The starting design is a 124-residue nanobody set against the copper chaperone PCu(A)C from Shimia.

Target sequence: MITRRAFILAGLATPLAAAAHDGHSHLPVTVAAEGRIVRGGGVVVTLTTFNSTHAPVTLSGVAVQGAEVTAFAPVLVAPGSVNEAEIHLGFQGDVPKSFFITLDFGDQGNGPVAVVM

Starting nanobody: QVQLVESGGGLVQAGGSLRLSCAASERISSSYRMGWFRQAPGKEREFVAAIYWTNGNTDYADSVKGRFTISRDNNKNTISLQMNSLKPEDTAVYYCAAANIFNGGFKPENIDHWGQGTQVTVSS

Folding the sequences together gives this model.
């Protein structure tokens, strides 16, 4: 299932794994996002982030079209580290088969990531 | 149509404190940040502080870190800026701002809603 809408990432071929590899990314780190529906109909997105740079970055905010973010703590991603964080969503309607989560690293970058369900 | 209304500006001596408030006319969704920009005469509007609506995370301009504190009201729809240890350089019109995270970074060009502004004057 190709659910990624490349944010103009390497055209439409970007769904191939290394989406964060393209040089036009608005994100300061490599990110993978996986979602699951939980009891009660909510959605939990697990973000895996890898910071290959020499400076720390902080994931300060997230947003999803058509959903409210019900739980999310800021995530500091140290240089050279991998972090995993969970984001809890409540969709206003049916849970879409595919969607994007927009990540906000403040002045270090802001952009969407496809969520693999 | 969100409207933002600032209050709490005024004249204060250097070293003094002021507290600004901003009320939004409608419920703010979890995808928003709210915050403050300021504009001194002859200068561009500059970032002061922001708070993420979902988690209360804050960000500050270097020039105000340690002196200013942004907070949100538990009753929702309101943010405040506590300004301590004020300096003449803090003199400006302070604008409340709100922007959807989807618009990009918290910068003037990405702001969805601006308040009318409230004057803060710090005398030496």
């Amino acid at each position: 299932m190709i659910t990624r809408r490349a944010f103009i990432l390497a055209g439409l071929a970007t769904p191939l794994a290394a989406a964060a590899h393209d040089g036009h990314s608005h994100l300061p780190v490599t990110v993978a996002a996986e979602g699951r529906i939980v009891r009660g109909g909510g959605v939990v997105v697990t973000l895996t982030t890898f910071n290959s740079t020499h400076a720390p970055v902080t994931l300060s905010g997230v947003a999803v079209q058509g959903a409210e973010v019900t739980a999310f703590a800021p995530v500091l991603v140290a240089p050279g580290s991998v972090n995993e964080a969970e984001i809890h969503l409540g969709f206003q309607g049916d849970v879409p088969k595919s969607f994007f989560i927009t990540l906000d690293f403040g002045d270090q970058g802001n952009g969407p990531v496809a969520v693999v369900m | 149509q969100v409207q933002l209304v600032e209050s709490g500006g005024g004249l204060v001596q250097a070293g003094g404190s002021l507290r600004l408030s901003c009320a939004a006319s409608e419920r703010i969704s979890s995808s928003y940040r709210m915050g403050w920009f300021r504009q001194a005469p002859g200068k561009e509007r500059e970032f002061v502080a922001a708070i993420y609506w979902t988690n209360g995370n804050t960000d500050y301009a270097d020039s105000v870190k340690g002196r200013f504190t942004i907070s949100r009201d538990n009753n929702k729809n309101t943010i405040s800026l506590q300004m301590n240890s004020l300096k003449p350089e803090d003199t400006a019109v302070y604008y409340c701002a709100a922007a959807n995270i989807f618009n990009g970074g918290f910068k003037p060009e990405n702001i969805d809603h601006w308040g009318q502004g409230t004057q803060v004057t710090v005398s030496s």

Residues are numbered sequentially along each chain, not by an antibody scheme. In the binder's CDR1, R33 forms a salt bridge with target D104. In CDR2, Y52 lies against target S60, G61 and D104, while N55 and N57 hydrogen bond to the target's F72 backbone and S60. In CDR3, I101 and F102 cover parts of the target stretch from G61 to Q65.

All structures and binding effects here are computed estimates, not measurements. Each round swaps binder residues in the baseline, the best design so far.

Problem 1. Could S31T with Y52I give the binder a tighter hold?

Solution. No, the predicted hold is far looser, with no reliable pose. Binder S31 only grazes target A63, but Y52 both packs against and hydrogen bonds to target D104. Isoleucine lacks the ring and hydroxyl, a plausible cause, though the swaps are not separated.

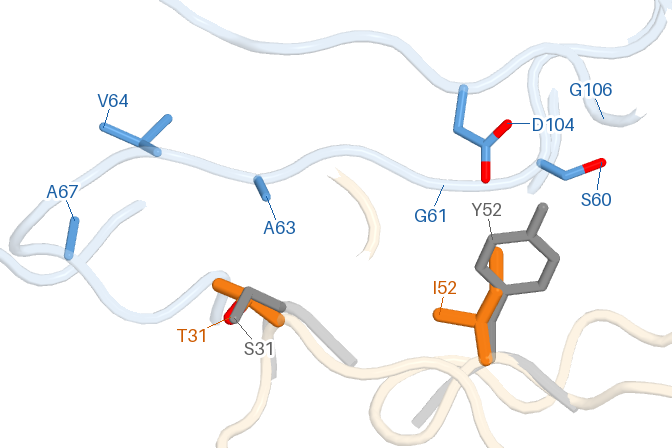
S31T and Y52I laid onto the earlier pose near target S60, G61, A63 and D104, with old side chains gray, new ones orange and target residues blue. Throughout, dashed lines are the polar contacts of just the one model drawn; the text goes by what most predictions agree on, which may be fewer bonds.

Problem 2. Would G105L be a step backward?

Solution. No, it is a predicted step forward. In CDR3, glycine merely brushes target N110. Leucine rests against target S25 and G109, and its backbone hydrogen bonds to that of target G23. The side chain probably fills unused space, and G105L joins the baseline.

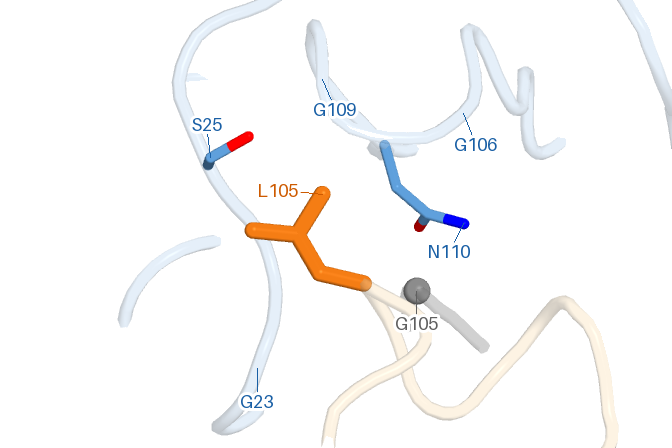
G105L beside target G23, S25 and G109.

Problem 3. Do N103H and G104T improve recognition of the target?

Solution. No, predicted recognition worsens sharply, and docking becomes uncertain. In CDR3, N103 skims target D22, G23 and H24, while the G104 backbone hydrogen bonds to target N110. Either larger side chain could disrupt this loop.

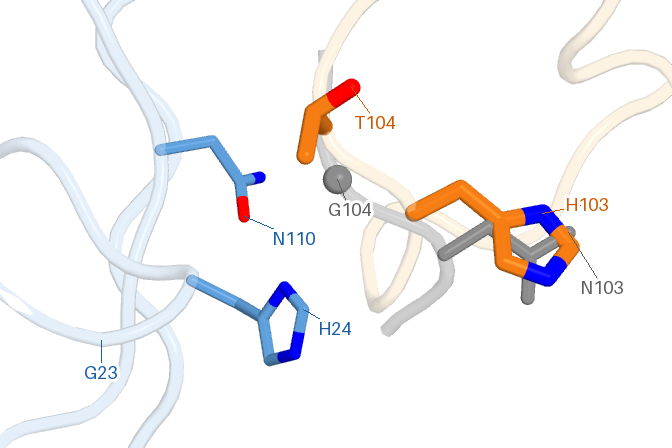
N103H and G104T near target G23, H24 and N110.

Problem 4. Could D59W tighten the hold?

Solution. No, the modelled hold stays similar. The swap removes a CDR2 negative charge near target D107, but tryptophan makes only glancing contact there. Binder Y52 gains a hydrogen bond to the target's G106 backbone, while binder S30 loses one to target E68. These changes may cancel, and the baseline stands.

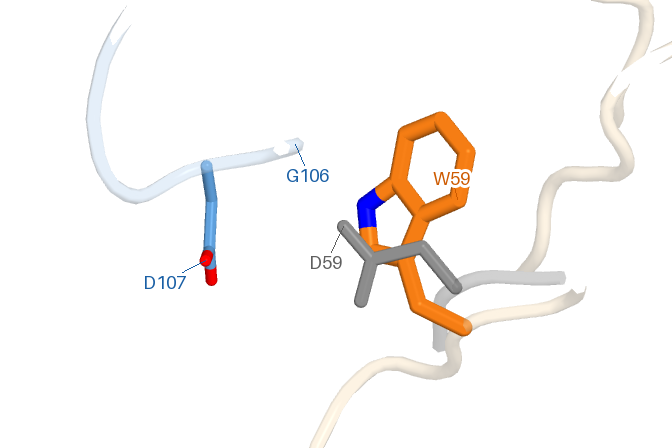
D59W beside target G106 and D107.

Problem 5. Would F102Y set the binder back?

Solution. Yes, predicted binding worsens greatly, leaving no dependable pose. Binder F102 nestles against target A63, V64, Q65 and T102, with a backbone hydrogen bond to target H24. Tyrosine adds only a hydroxyl, so this site may resist extra length or polarity.

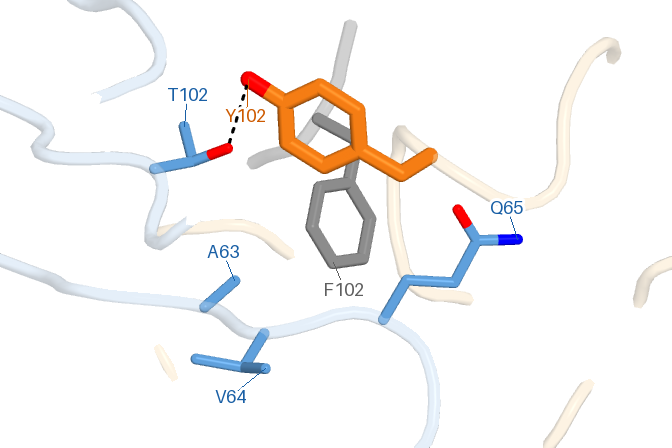
F102Y among target A63, V64, Q65 and T102.

Problem 6. Does G104E confer improved recognition?

Solution. No, recognition is predicted to be far worse, and no convincing complex emerges. Glycine can fit tight spaces and adopt unusual backbone angles. Glutamate may therefore crowd or bend the loop where it bonds to target N110.

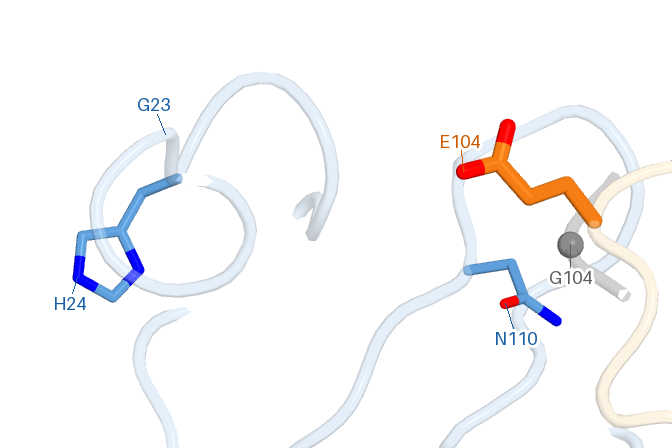
G104E near target G23, H24 and N110.

Problem 7. Could R33K with L105T strengthen the grip?

Solution. No, the expected grip is much the same, although the pose shifts. Lysine, also positive, preserves the salt bridge to target D104. The shorter threonine still meets target G109 but gives up S25 and the G23 hydrogen bond, which suggests some tolerance here. Neither swap is kept.

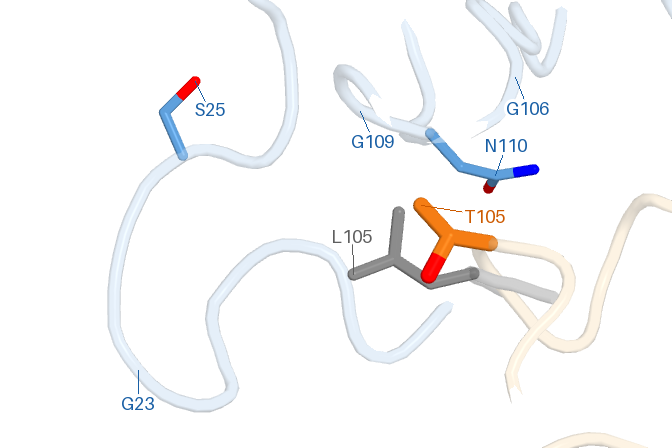
L105T near target G23, S25 and G109.

Problem 8. Would S30G with F102S be a step backward?

Solution. Yes, a large one in the prediction, with no trustworthy pose. Glycine removes the CDR1 hydroxyl near target E68, and serine replaces the ring covering target A63 and V64. Lost nonpolar packing is a likely cost, but either swap could contribute.

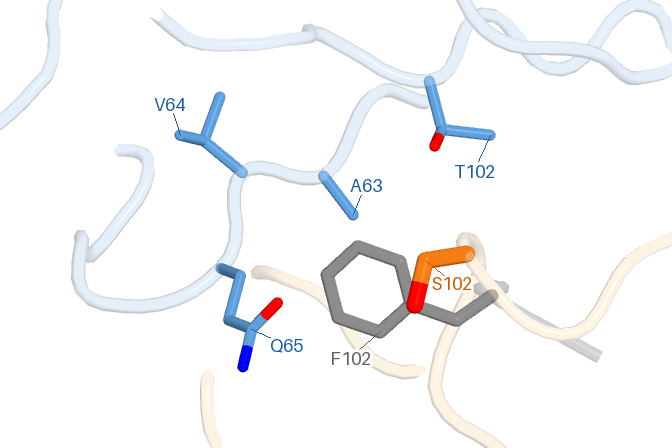
F102S beside target A63, V64, Q65 and T102.

Problem 9. Do N57T and I101S help the binder recognize its target?

Solution. No, computed recognition falls steeply, and the binder's placement is unclear. Binder N57 hydrogen bonds to target S60 and touches P74, while I101 packs against target G61, A63 and T102. Both replacements have less reach, so either may leave a gap.

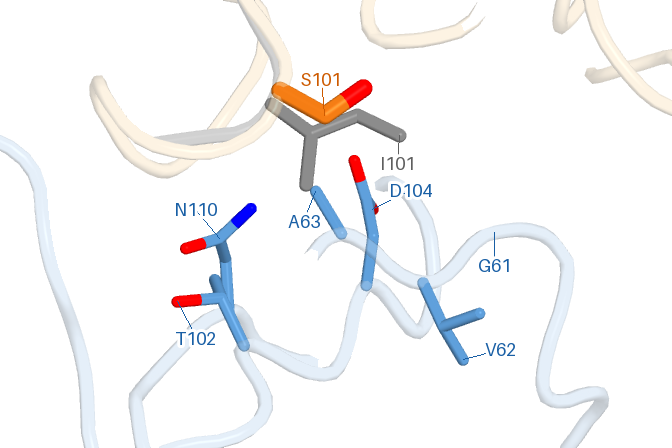
I101S laid onto the earlier pose near target G61, A63 and T102.

Problem 10. Could N55H give a tighter hold?

Solution. No, the predicted hold is much looser. Like asparagine in the baseline, histidine hydrogen bonds to the target's S60 backbone and lies against F72 and P74. Binder S30 loses its bond to target E68, but that also happens harmlessly in round 4. The contacts do not explain this drop.

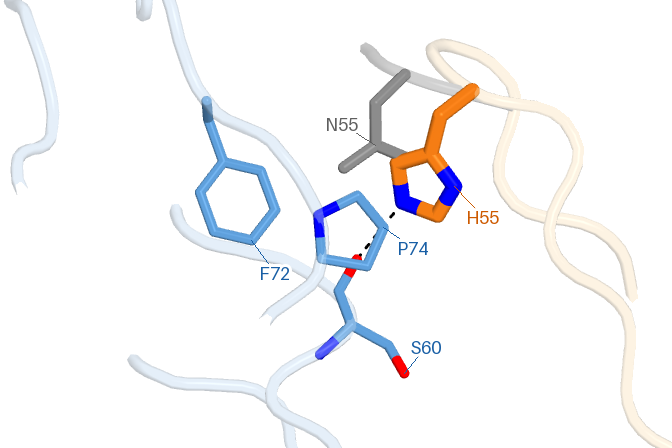
N55H beside target S60, F72 and P74.

Problem 11. Would G104Y with N110T weaken binding?

Solution. Yes, predicted binding is far weaker, without a credible pose. The binder's own N110, in CDR3, only grazes target D22 and G23. Tyrosine puts a bulky ring where binder G104 bonds to target N110, making it the likelier, though unproven, cause.

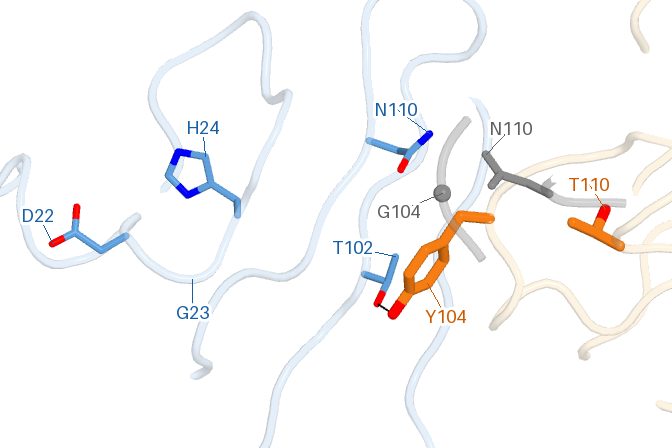
G104Y and N110T near target D22, G23, H24 and N110.

Problem 12. Do F102S and G104N improve recognition?

Solution. No, modelled recognition deteriorates badly, and docking is unresolved. Serine cannot match the ring's coverage of target A63, V64 and Q65, and asparagine adds bulk at the backbone contact with target N110. Either could be enough.

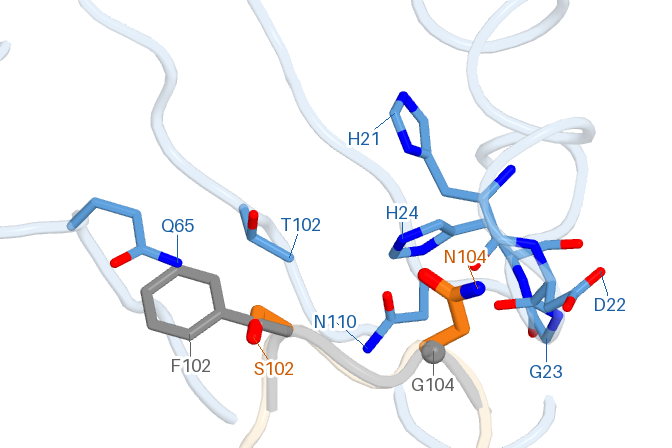
F102S and G104N laid onto the earlier pose near target H24, Q65, T102 and N110.

Problem 13. Could S30Y secure the binder more tightly?

Solution. No, the expected hold is far looser, with no settled pose. Serine hydrogen bonds to target E68, yet round 4 suggests that bond is dispensable. More probably, tyrosine's ring fits poorly in this part of CDR1.

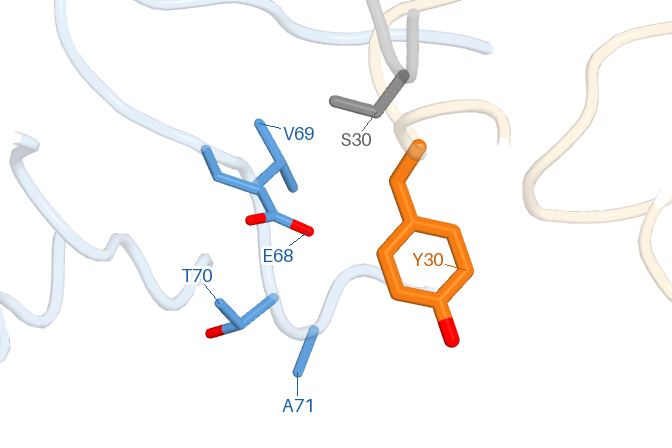
S30Y near target E68, V69 and T70.

Problem 14. Would G104T alone be a step backward?

Solution. Yes, predicted binding worsens greatly, and no pose is reliable. The swap thus does harm without N103H, its partner in round 3. Even a small, uncharged side chain seems incompatible with the space or backbone shape beside target N110.

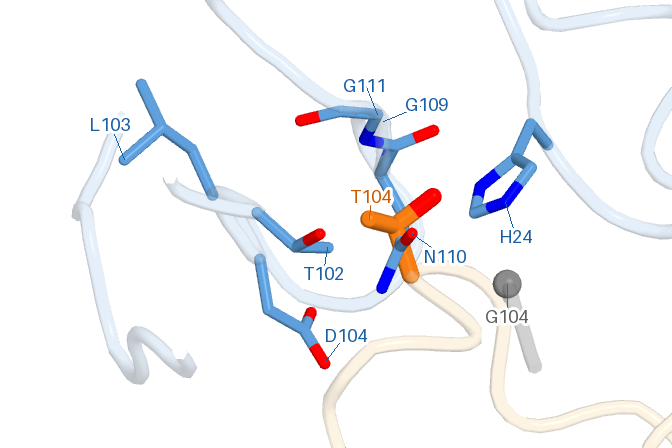
G104T laid onto the earlier pose near target H24, T102 and N110.

Problem 15. Do R33K and F102L confer improved recognition?

Solution. Yes, predicted recognition improves greatly. Lysine maintains the salt bridge to target D104. Leucine still covers target A63, V64 and Q65, although the T102 contact and H24 hydrogen bond disappear. A smaller nonpolar side chain may seat more comfortably, but neither swap is tested alone and the contacts do not explain the gain. Both join the baseline.

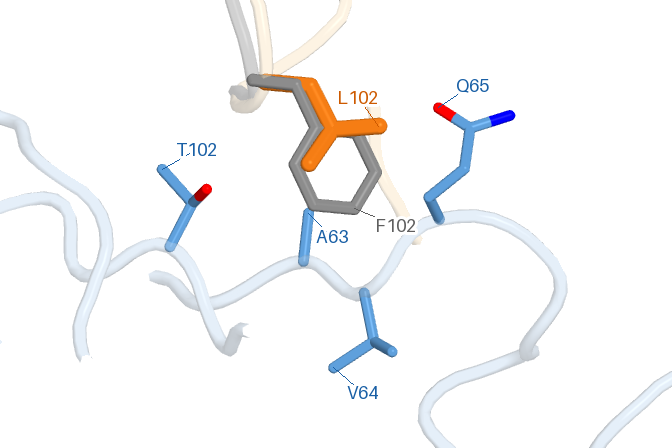
F102L beside target A63, V64, Q65 and T102, with the old binder laid onto the new pose.

Problem 16. Could D59W with N100S tighten the hold?

Solution. Yes, the modelled hold is tighter. Tryptophan removes the like-charge pairing with target D107 and now lies against both G106 and D107. In CDR3, N100 only brushes target A63, and serine has no lasting contact. Binder K33 gains packing against target D104, while binder S30 loses a hydrogen bond to the target's V69 backbone. Since D59W alone is neutral in round 4, the gain may depend on N100S or the newer baseline. Both swaps are kept.

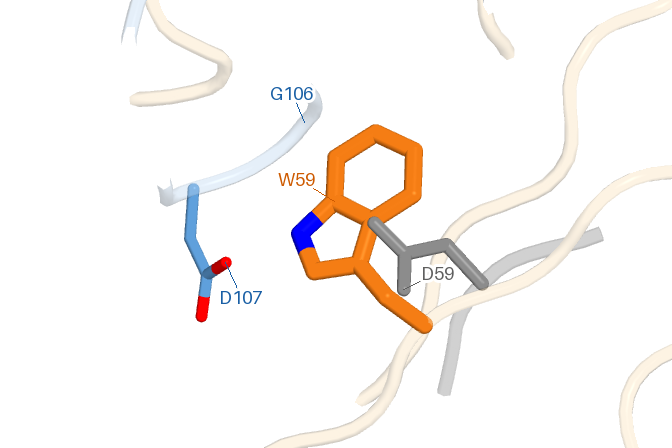
D59W beside target G106 and D107.

Problem 17. Would Y52T with L102N set the binder back?

Solution. Yes, predicted binding is far worse, and the pose is uncertain. Threonine is probably too short to reproduce tyrosine's packing and hydrogen bonds to target D104 and G106. Asparagine puts a polar group against target A63 and V64. Their separate costs are unknown.

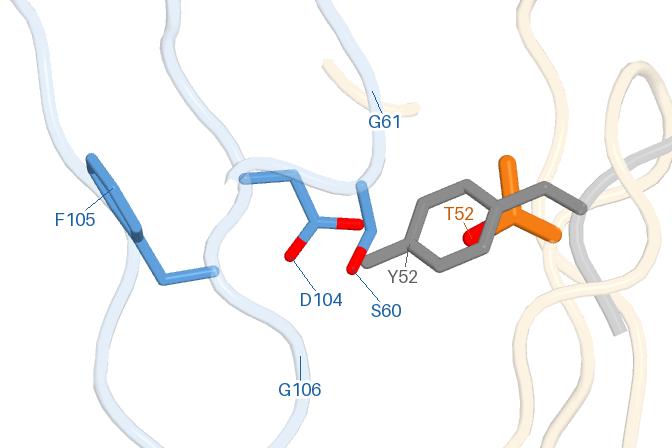
Y52T near target S60, G61, D104 and G106.

Problem 18. Does L105M improve recognition?

Solution. No, predicted recognition is essentially unaffected. Methionine keeps target G109 and N110, trading S25 and the G23 hydrogen bond for contact with D107. Leucine, threonine and methionine all touch G109, perhaps the useful common feature. Leucine stays.

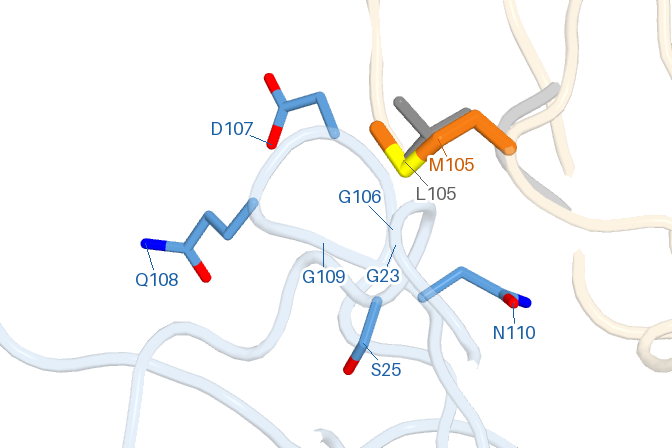
L105M near target S25, D107, G109 and N110.

The best design comes from round 16 and carries R33K, D59W, N100S, F102L and G105L. It is predicted to bind far better than the start, with a confidently modelled interface.

Final nanobody: QVQLVESGGGLVQAGGSLRLSCAASERISSSYKMGWFRQAPGKEREFVAAIYWTNGNTWYADSVKGRFTISRDNNKNTISLQMNSLKPEDTAVYYCAAASILNGLFKPENIDHWGQGTQVTVSS

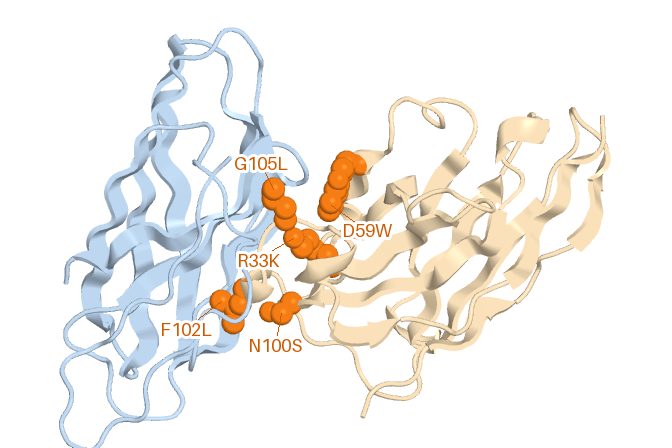
The whole final complex, with the target pale blue, the binder pale orange and side chains that differ from the start as orange spheres.

For this target, the predictions favor a positive side chain at binder position 33 facing target D104, with tyrosine at 52 packing and hydrogen bonding alongside. They favor keeping asparagines at 55 and 57 by target S60 and P74, and, in the final combination, tryptophan at 59 over target G106 and D107.

In CDR3, they favor nonpolar I101 and L102 across target G61 to Q65, glycine at 104 by target N110, and a side chain such as leucine at 105 reaching target G109. They argue most directly against replacing G104, and against tyrosine at 30 or 102 and histidine at 55. Smaller side chains at 52 and small polar ones at 101 or 102 also look risky, though that evidence comes only from paired swaps.